A minibinder against an Ig-like domain-containing protein

The target is an Ig-like domain-containing protein from Archelosauria, possibly just one domain of it.

Target sequence: MWMLPLWLWILFPGCVAVTGPRMVTGPEGGSVSVTCSYNWGYEMNGKFWCRKRSSVRCSDGFIIRTSGSEAKVQKGRFSIQDNHSLRVFTATMKNLTETDAGTYHCGVVINSWSDPRHAVEVIVSPAPRTATSTSCSWSA

Starting binder: SLAARMARRYLRLSERAQRRYQRLLRLIKRDPNGPKAKRYRREAERVKKRGWFYYRMKNFYANQ

Predicted complex (target, then binder):
């Protein structure tokens, strides 16, 4: 009986390092928040939010990142905050426009050749209706 | 089974490493610029790497 190659256990590390939603939706002019979770051991690492260029690259660096502490970081209409006890971090985008729609990464900064990350699709829905027509029902 | 027994053993080792890591984090947060913080960070890094190895081994045996 052939034994499995030793390097196979390296290829199957178990749980993914960062997880989160596949997709979030927020209205134009409003905001969206994305909460991502991470495995233990990453608490003191910086957390980041960026626009995806590829599965392993950001298109223009990090939009925003934490320093490794739980202090909330704000940069214009973006914010990010880490919670070490729950091992989650939340990125928020305010004042959404249609150009904000697209795929983003939430992830952990390691300063190595690969930062663990999760891809999140951000959808921007039309702004709440202006008074143009009453032909459709919008009641809860 | 032997694989299930090995998986449970490695899980226990990983959990012990995680508890030690969390203690080291609490020590670091108490005095992050103190005289011992650099030592605690180094030890925390070693414990993290060991615990992640144990967790990978747990998953390996759990998938047999």
């Amino acid at each position: 009986m052939w034994m499995l190659p030793l390097w196979l256990w390296i290829l199957f590390p178990g749980c993914v390092a960062v997880t989160g939603p596949r997709m979030v939706t927020g209205p134009e002019g409003g905001s969206v928040s994305v909460t991502c979770s991470y495995n233990w051991g990453y608490e003191m690492n910086g957390k980041f939010w960026c626009r995806k260029r590829s599965s392993v690259r950001c298109s223009d660096g990090f939009i925003i990142r934490t320093s490794g502490s739980e202090a909330k970081v704000q940069k214009g209409r973006f914010s990010i905050q880490d919670n070490h006890s729950l091992r989650v971090f939340t990125a928020t985008m305010k004042n959404l426009t249609e150009t904000d729609a697209g795929t983003y990464h939430c992830g952990v900064v390691i300063n190595s050749w690969s930062d663990p990350r999760h891809a999140v699709e951000v959808i921007v829905s039309p702004a709440p209706r202006t008074a143009t027509s009453t032909s459709c029902s919008w009641s809860a | 089974s032997l694989a299930a027994r090995m998986a449970r053993r490695y899980l226990r080792l990983s959990e012990r490493a995680q508890r030690r890591y969390q203690r080291l984090l609490r020590l670091i947060k108490r005095d992050p610029n103190g005289p011992k913080a650099k030592r605690y960070r180094r030890e925390a890094e070693r414990v993290k790497k060991r615990g992640w190895f144990y967790y990978r081994m747990k998953n390996f045996y759990a998938n047999q």

Every structure and every effect on binding here is a computed estimate, and none has been measured.

Trial 1. We begin with Gln18→Ala and Val47→Trp in the binder, and checked in silico, they look like a downgrade. Gln18, in the first helix, rests against the target's Trp40, which Val47 in the second helix just grazes. The variant cannot be placed with confidence, so lost packing at 18 or crowding at 47 are only guesses. The starting design remains our template, the best so far.

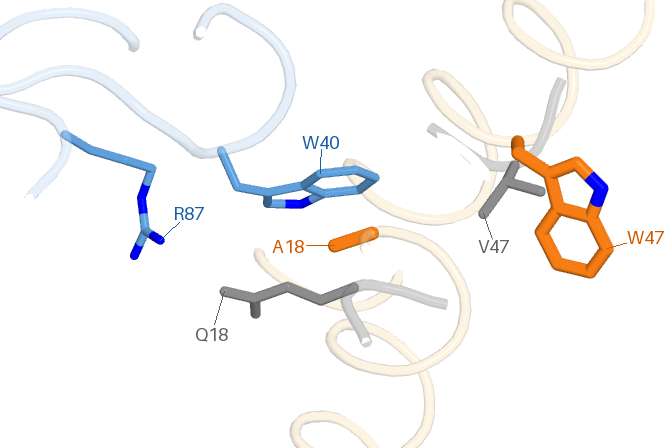
Gln18→Ala and Val47→Trp near target Trp40 and Arg87, with old side chains gray, new ones orange and target residues blue. Throughout, dashed lines are the polar contacts of just the one model drawn; the text follows the consensus of the predictions, so the two can differ.

Trial 2. Tyr21→Trp and Gln22→Asp, both in the first helix, probably leave the binder holding the target much more tightly, by prediction. Tyr21 packs against target Trp40 and Gly41 and hydrogen-bonds to the Gly41 backbone. The larger tryptophan extends that packing to Glu43 and Met44, and its hydrogen bond goes to Glu43. Position 22 trades its own hydrogen bond with Glu43 for a salt bridge to target Arg87, despite the like charge of Glu43 nearby. Meanwhile, binder Trp52 leaves Gly41 and picks up target Cys15. Broader packing and the charge pair may both help, and this becomes the template.

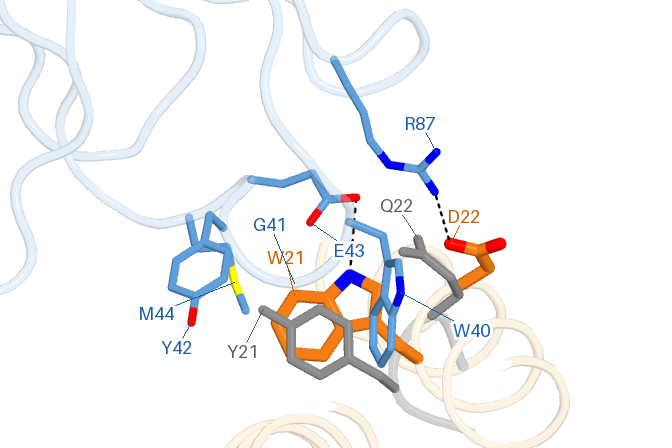
Tyr21→Trp and Gln22→Asp beside target Trp40 through Met44 and Arg87.

Trial 3. The way I read the prediction, Lys29→Leu with Phe60→Val is a non-event for binding. Lys29, in the first helix, forms a salt bridge with target Glu70 and a hydrogen bond with His84, whereas leucine only brushes His84. In the second helix, Phe60 has no consistent contact, while valine packs against target Trp9. Either the lysine's bonds are dispensable or the new packing offsets their loss. The template stays.

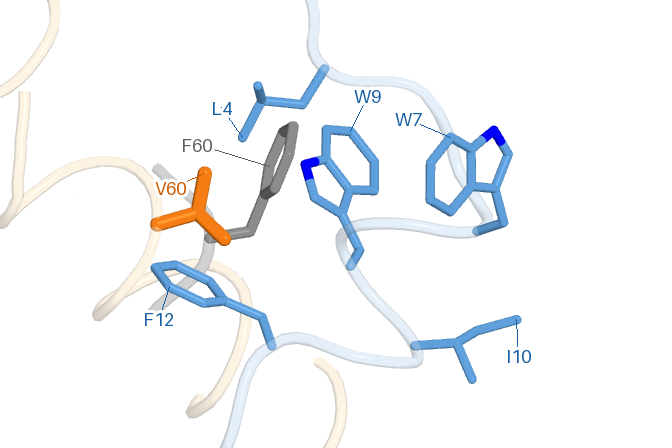
Phe60→Val with target Leu4, Trp7, Trp9, Ile10 and Phe12.

Trial 4. The predicted consequence of Leu25→Gln and Phe60→Ala is greatly weakened binding. Leu25, in the first helix, lies against target Glu43 and Met44, and the variant has no reliable pose. Since Phe60 has no regular partner, I suspect the polar glutamine, a poorer match for methionine than leucine is. We keep neither change.

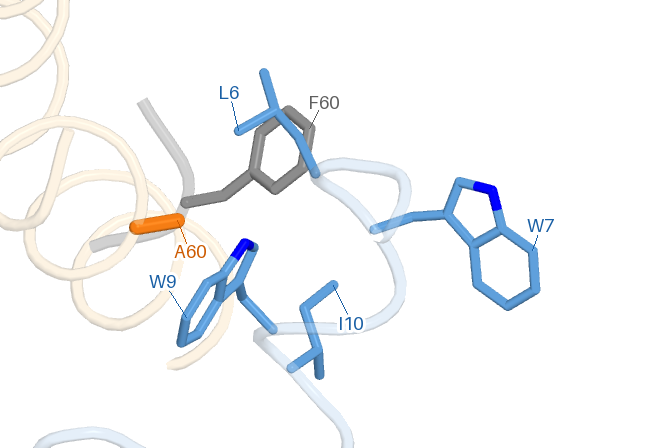
Phe60→Ala with target Leu6, Trp7, Trp9 and Ile10.

Trial 5. According to the structural model, Gln18→Phe with Trp21→Phe sharply decreases binding. In the template, Gln18 both packs against and hydrogen-bonds to target Trp40, while Trp21 spans Trp40, Gly41, Glu43 and Met44. Phenylalanine can supply neither residue's hydrogen bond and covers less surface than tryptophan. That may be why no convincing complex emerges, and the template stands.

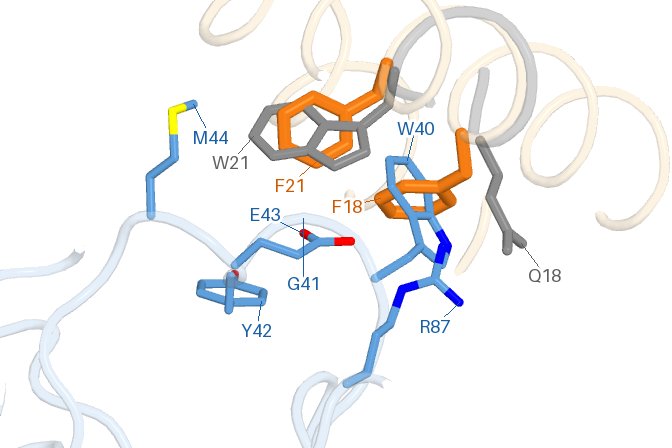
Trp21→Phe and Gln18→Phe, laid onto the template's pose, with target Trp40 through Met44 and Arg87.

Trial 6. Checked in silico, Gln18→Tyr with Ile28→Met looks like a major downgrade. The binder's position in the complex becomes uncertain. A rigid ring may not fit where Gln18 meets target Trp40, or a flexible methionine may pack less well than Ile28, in the first helix, does on target Met44. Both changes are dropped.

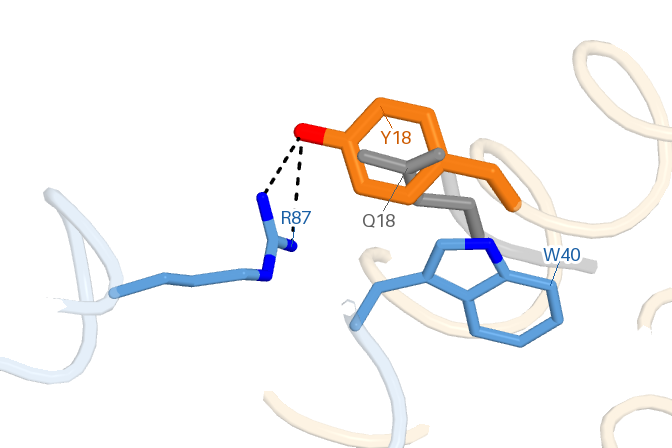
Gln18→Tyr near target Trp40 and Arg87.

Trial 7. Leu25→Thr and Arg56→Gln probably leave the binder much more loosely attached, as modelled. Arg56, in the second helix, only skims target Pro13 and Cys15, whereas Leu25 packs on Glu43 and Met44. With no trustworthy pose to inspect, I lean toward the threonine as the cause, since it is shorter, more polar and less suited to a helix. The template is unchanged.

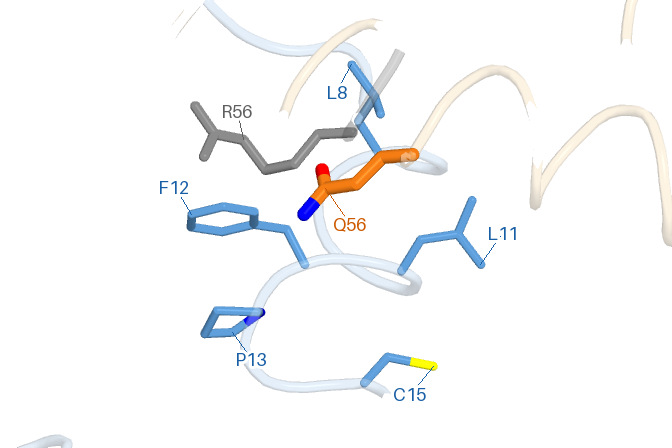
Arg56→Gln with target Leu8, Leu11, Phe12, Pro13 and Cys15.

Trial 8. As I see it, Lys29→Asp with Phe60→Leu is a heavy predicted loss for binding. The model cannot settle on a complex. Losing the lysine's bonds is an incomplete explanation, because leucine at 29 is tolerated in trial 3. Aspartate, however, would bring a negative charge toward target Glu70, and repulsion seems a likelier culprit than the change at 60, which has no lasting contact in the template. We discard both.

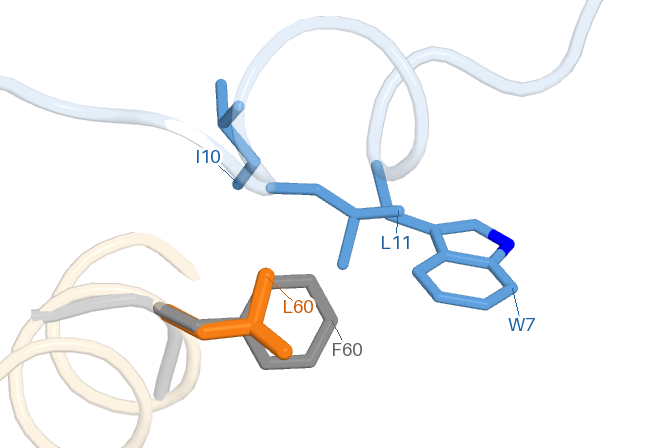
Phe60→Leu, laid onto the template's pose, with target Trp7, Ile10 and Leu11.

Trial 9. For Gln18→Leu and Trp52→Leu, the computed consequence is much weaker binding. Leucine at 18 cannot make the glutamine's hydrogen bond to target Trp40. Trp52, in the second helix, packs on Cys15 in this template, and leucine offers a smaller surface. The variant's placement is unreliable, either change could be responsible, and neither is kept.

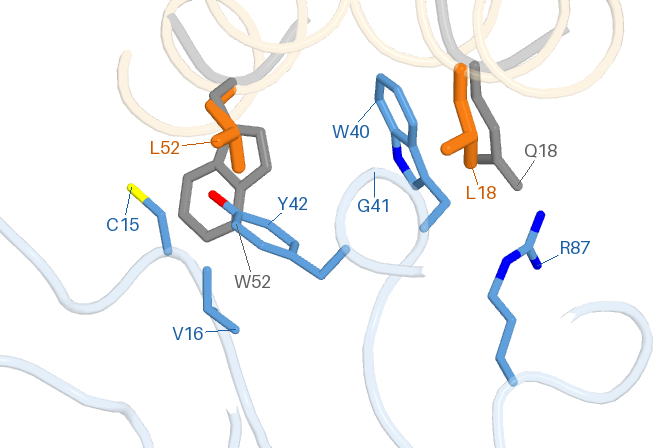
Trp52→Leu and Gln18→Leu, laid onto the template's pose, with target Cys15, Val16, Trp40, Gly41, Tyr42 and Arg87.

Trial 10. According to the model, Val47→Ala with Arg56→Gly increases binding. Alanine grazes target Trp40 just as valine does, and position 56 swaps light contact with Pro13 and Cys15 for light contact with Ile10. Binder Trp52 leaves Cys15 and returns to Gly41. Smaller side chains may let the second helix settle against the Trp40 loop, though these small differences do not fully explain the gain. This is our new template.

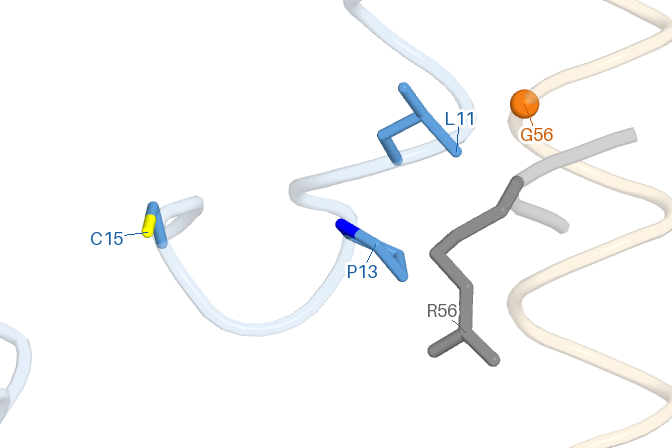
Arg56→Gly with target Leu11, Pro13 and Cys15.

Trial 11. In silico, Lys29→Pro with Gly56→Ile looks like a severe downgrade, and no dependable pose comes back. Proline cannot reproduce the lysine's bonds to target Glu70 and His84, and, perhaps more importantly, it tends to disrupt a helix. Isoleucine also adds bulk where Gly56 just reaches target Ile10. We stay with the template.

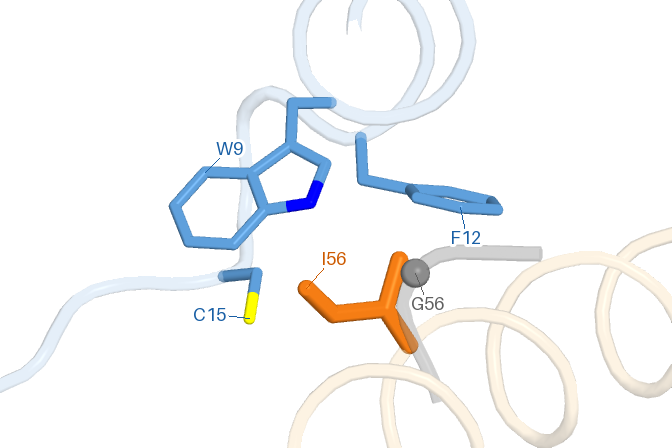
Gly56→Ile with target Trp9, Phe12 and Cys15.

Trial 12. Ala47→Gly and Asn63→Asp are predicted to leave the binder holding on about as tightly. Position 47 still only brushes target Trp40, and position 63, at the end of the second helix, has no consistent partner either way. Binder Lys29 gains packing on target His84, and binder Lys48 gains a hydrogen bond to the Gly41 backbone, without evident benefit. The template keeps its place.

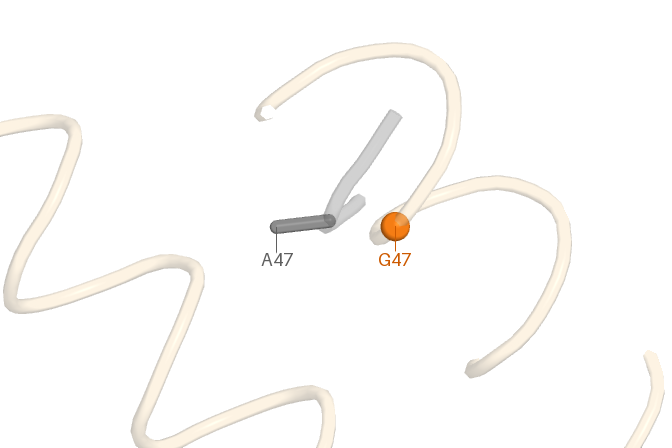
Ala47→Gly, with no target residue close enough to be drawn.

Trial 13. The way I read the model, Lys29→Tyr with Lys48→Gln is a large loss for binding. Tyr29 hydrogen-bonds to and packs against target His84, but the salt bridge to Glu70 is gone. In the second helix, Gln48 packs on Trp40 as well as the Gly41 that lysine touches. These contacts hardly explain so large a drop, given that trial 3 also loses the bridge. Removing two positive charges near a surface bearing Glu43 and Glu70 might contribute. Neither change goes forward.

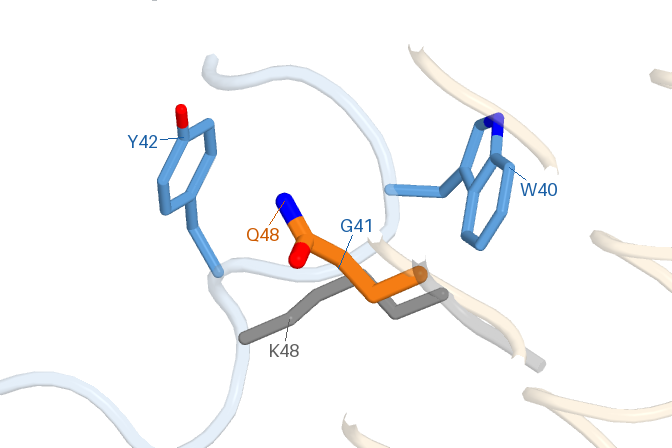
Lys48→Gln beside target Trp40, Gly41 and Tyr42.

Trial 14. The expected consequence of Phe53→Leu and Tyr55→Asp, both in the second helix, is strengthened binding. Phe53 packs on target Ile10, a contact that leucine gives up. Tyr55 has no regular partner, but aspartate, a good hydrogen-bond acceptor, bonds to target Trp40. The pose also shifts, so the gain may come from the new bond, the repositioning or both. We adopt this as the template.

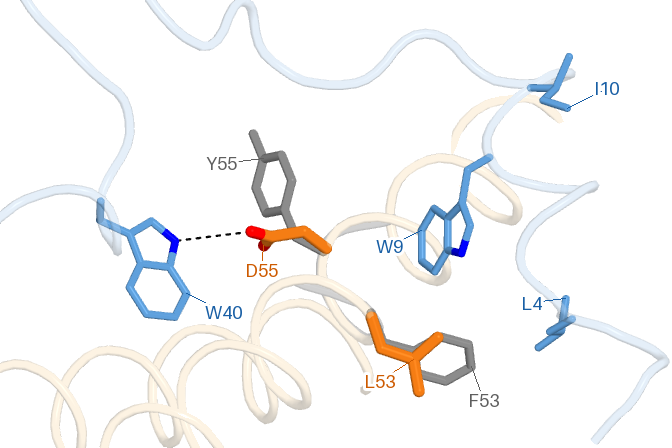
Phe53→Leu and Tyr55→Asp with target Leu4, Trp9, Ile10 and Trp40.

Trial 15. According to the structural model, Leu11→Lys with Gln18→Tyr greatly decreases binding, leaving the pose in doubt. Binder Leu11, in the first helix, has no steady contact with the target, while Gln18 still packs on Trp40. Tyrosine at 18 now accompanies a loss with two different companion changes, which suggests a poor fit there, although Leu11 could matter to the binder's fold. The template holds.

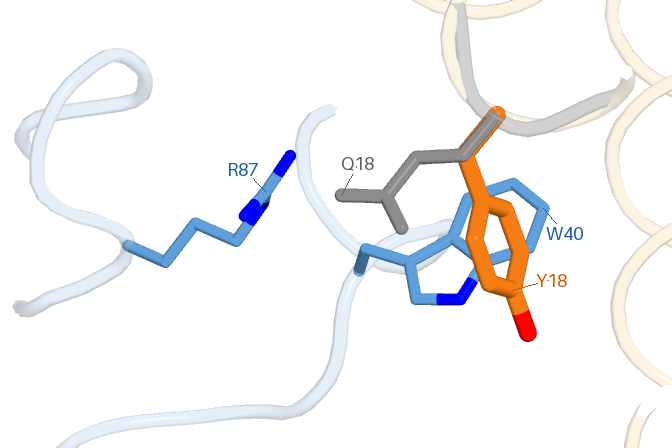
Gln18→Tyr, laid onto the template's pose, near target Trp40 and Arg87.

Trial 16. Checked in silico, Leu53→Asn with Gly56→Asp looks like a wash. Neither position keeps up a contact with the target, before or after. In this pose they seem to lie outside the interface, where polar side chains cost little. We retain the template.

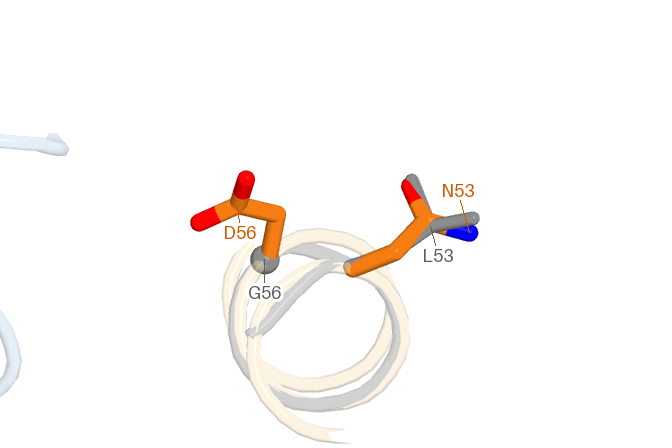
Gly56→Asp and Leu53→Asn, with the old binder laid onto the new pose and no target residue close enough to be drawn.

Trial 17. Gln18→Leu and Met57→Ala probably leave the binder far less tightly bound, going by the prediction. Met57, in the second helix, makes only glancing contact with target Leu4, so suspicion falls on position 18 and its packing against Trp40. Branched leucine may fit there less well than slender, polar glutamine, but there is no credible pose to confirm it. Both changes are set aside.

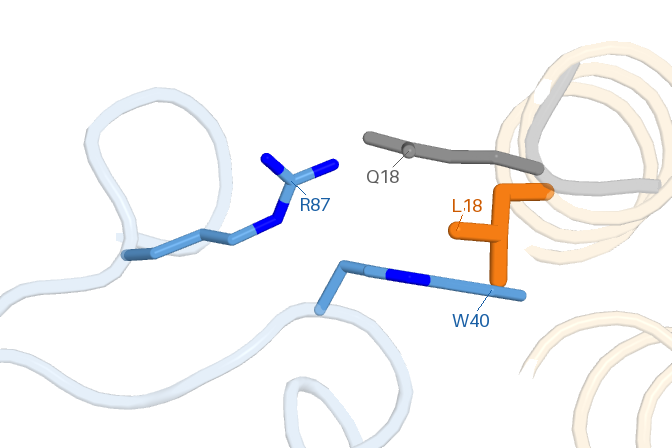
Gln18→Leu, laid onto the template's pose, near target Trp40 and Arg87.

Trial 18. To my eye, Leu25→Glu with Phe60→Tyr is a large predicted loss for binding. Again the binder cannot be placed reliably. Glutamate would replace leucine's hydrophobic packing on target Met44 and put a negative charge beside target Glu43. Phe60 still has no consistent contact, so position 25 is the likelier cause, and the template stays.

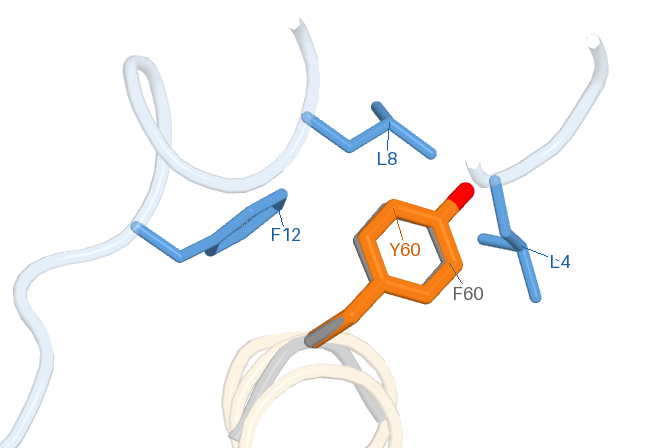
Phe60→Tyr, laid onto the template's pose, with target Leu4, Leu8 and Phe12.

The best design overall is the template from trial 14, which carries Tyr21→Trp, Gln22→Asp, Val47→Ala, Phe53→Leu, Tyr55→Asp and Arg56→Gly. It is predicted to bind far better than the starting design, and its interface is modelled with confidence.

Final binder: SLAARMARRYLRLSERAQRRWDRLLRLIKRDPNGPKAKRYRREAERAKKRGWLYDGMKNFYANQ

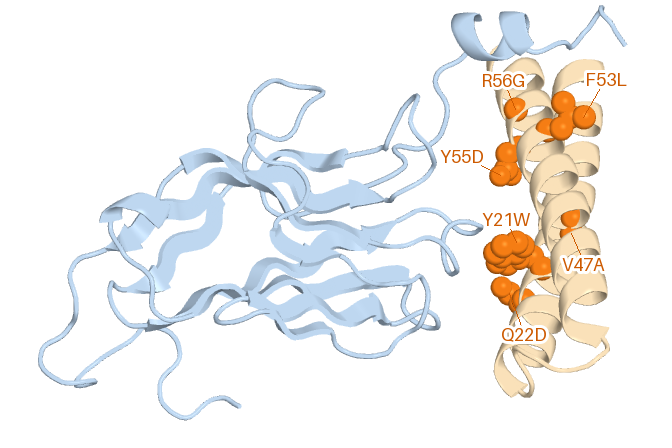
The whole final complex, with the target pale blue, the binder pale orange and the side chains that differ from the start as orange spheres.

So what does this target want? Since the changes come in pairs, the lessons for single positions are inferences. The predictions favor a binder that holds the target's loop from Trp40 to Met44 with both helices. Large aromatic residues suit the center: binder Trp21 covers Trp40, Gly41, Glu43 and Met44 and hydrogen-bonds to Glu43, while binder Trp52 covers Trp40 through Tyr42 and bonds to the Trp40 backbone. Hydrophobic Leu25 and Ile28 lie against target Met44. Around them, the favored binder residues are polar: Gln18 against Trp40, Asp22 paired with Arg87, Lys48 on Gly41 and Asp55 bonded to Trp40. Binder Lys29 reaches Glu70 and His84, though leucine there can be tolerated. Position 47 does well with a small side chain, and 53, 56 and 63 accept polar ones.

The predictions argue against replacing Gln18, where alanine, leucine, phenylalanine and tyrosine all accompany losses, and against polar or acidic residues at 25. They also disfavor aspartate, proline or tyrosine at 29, and the variants that give up the tryptophan at 21 or 52.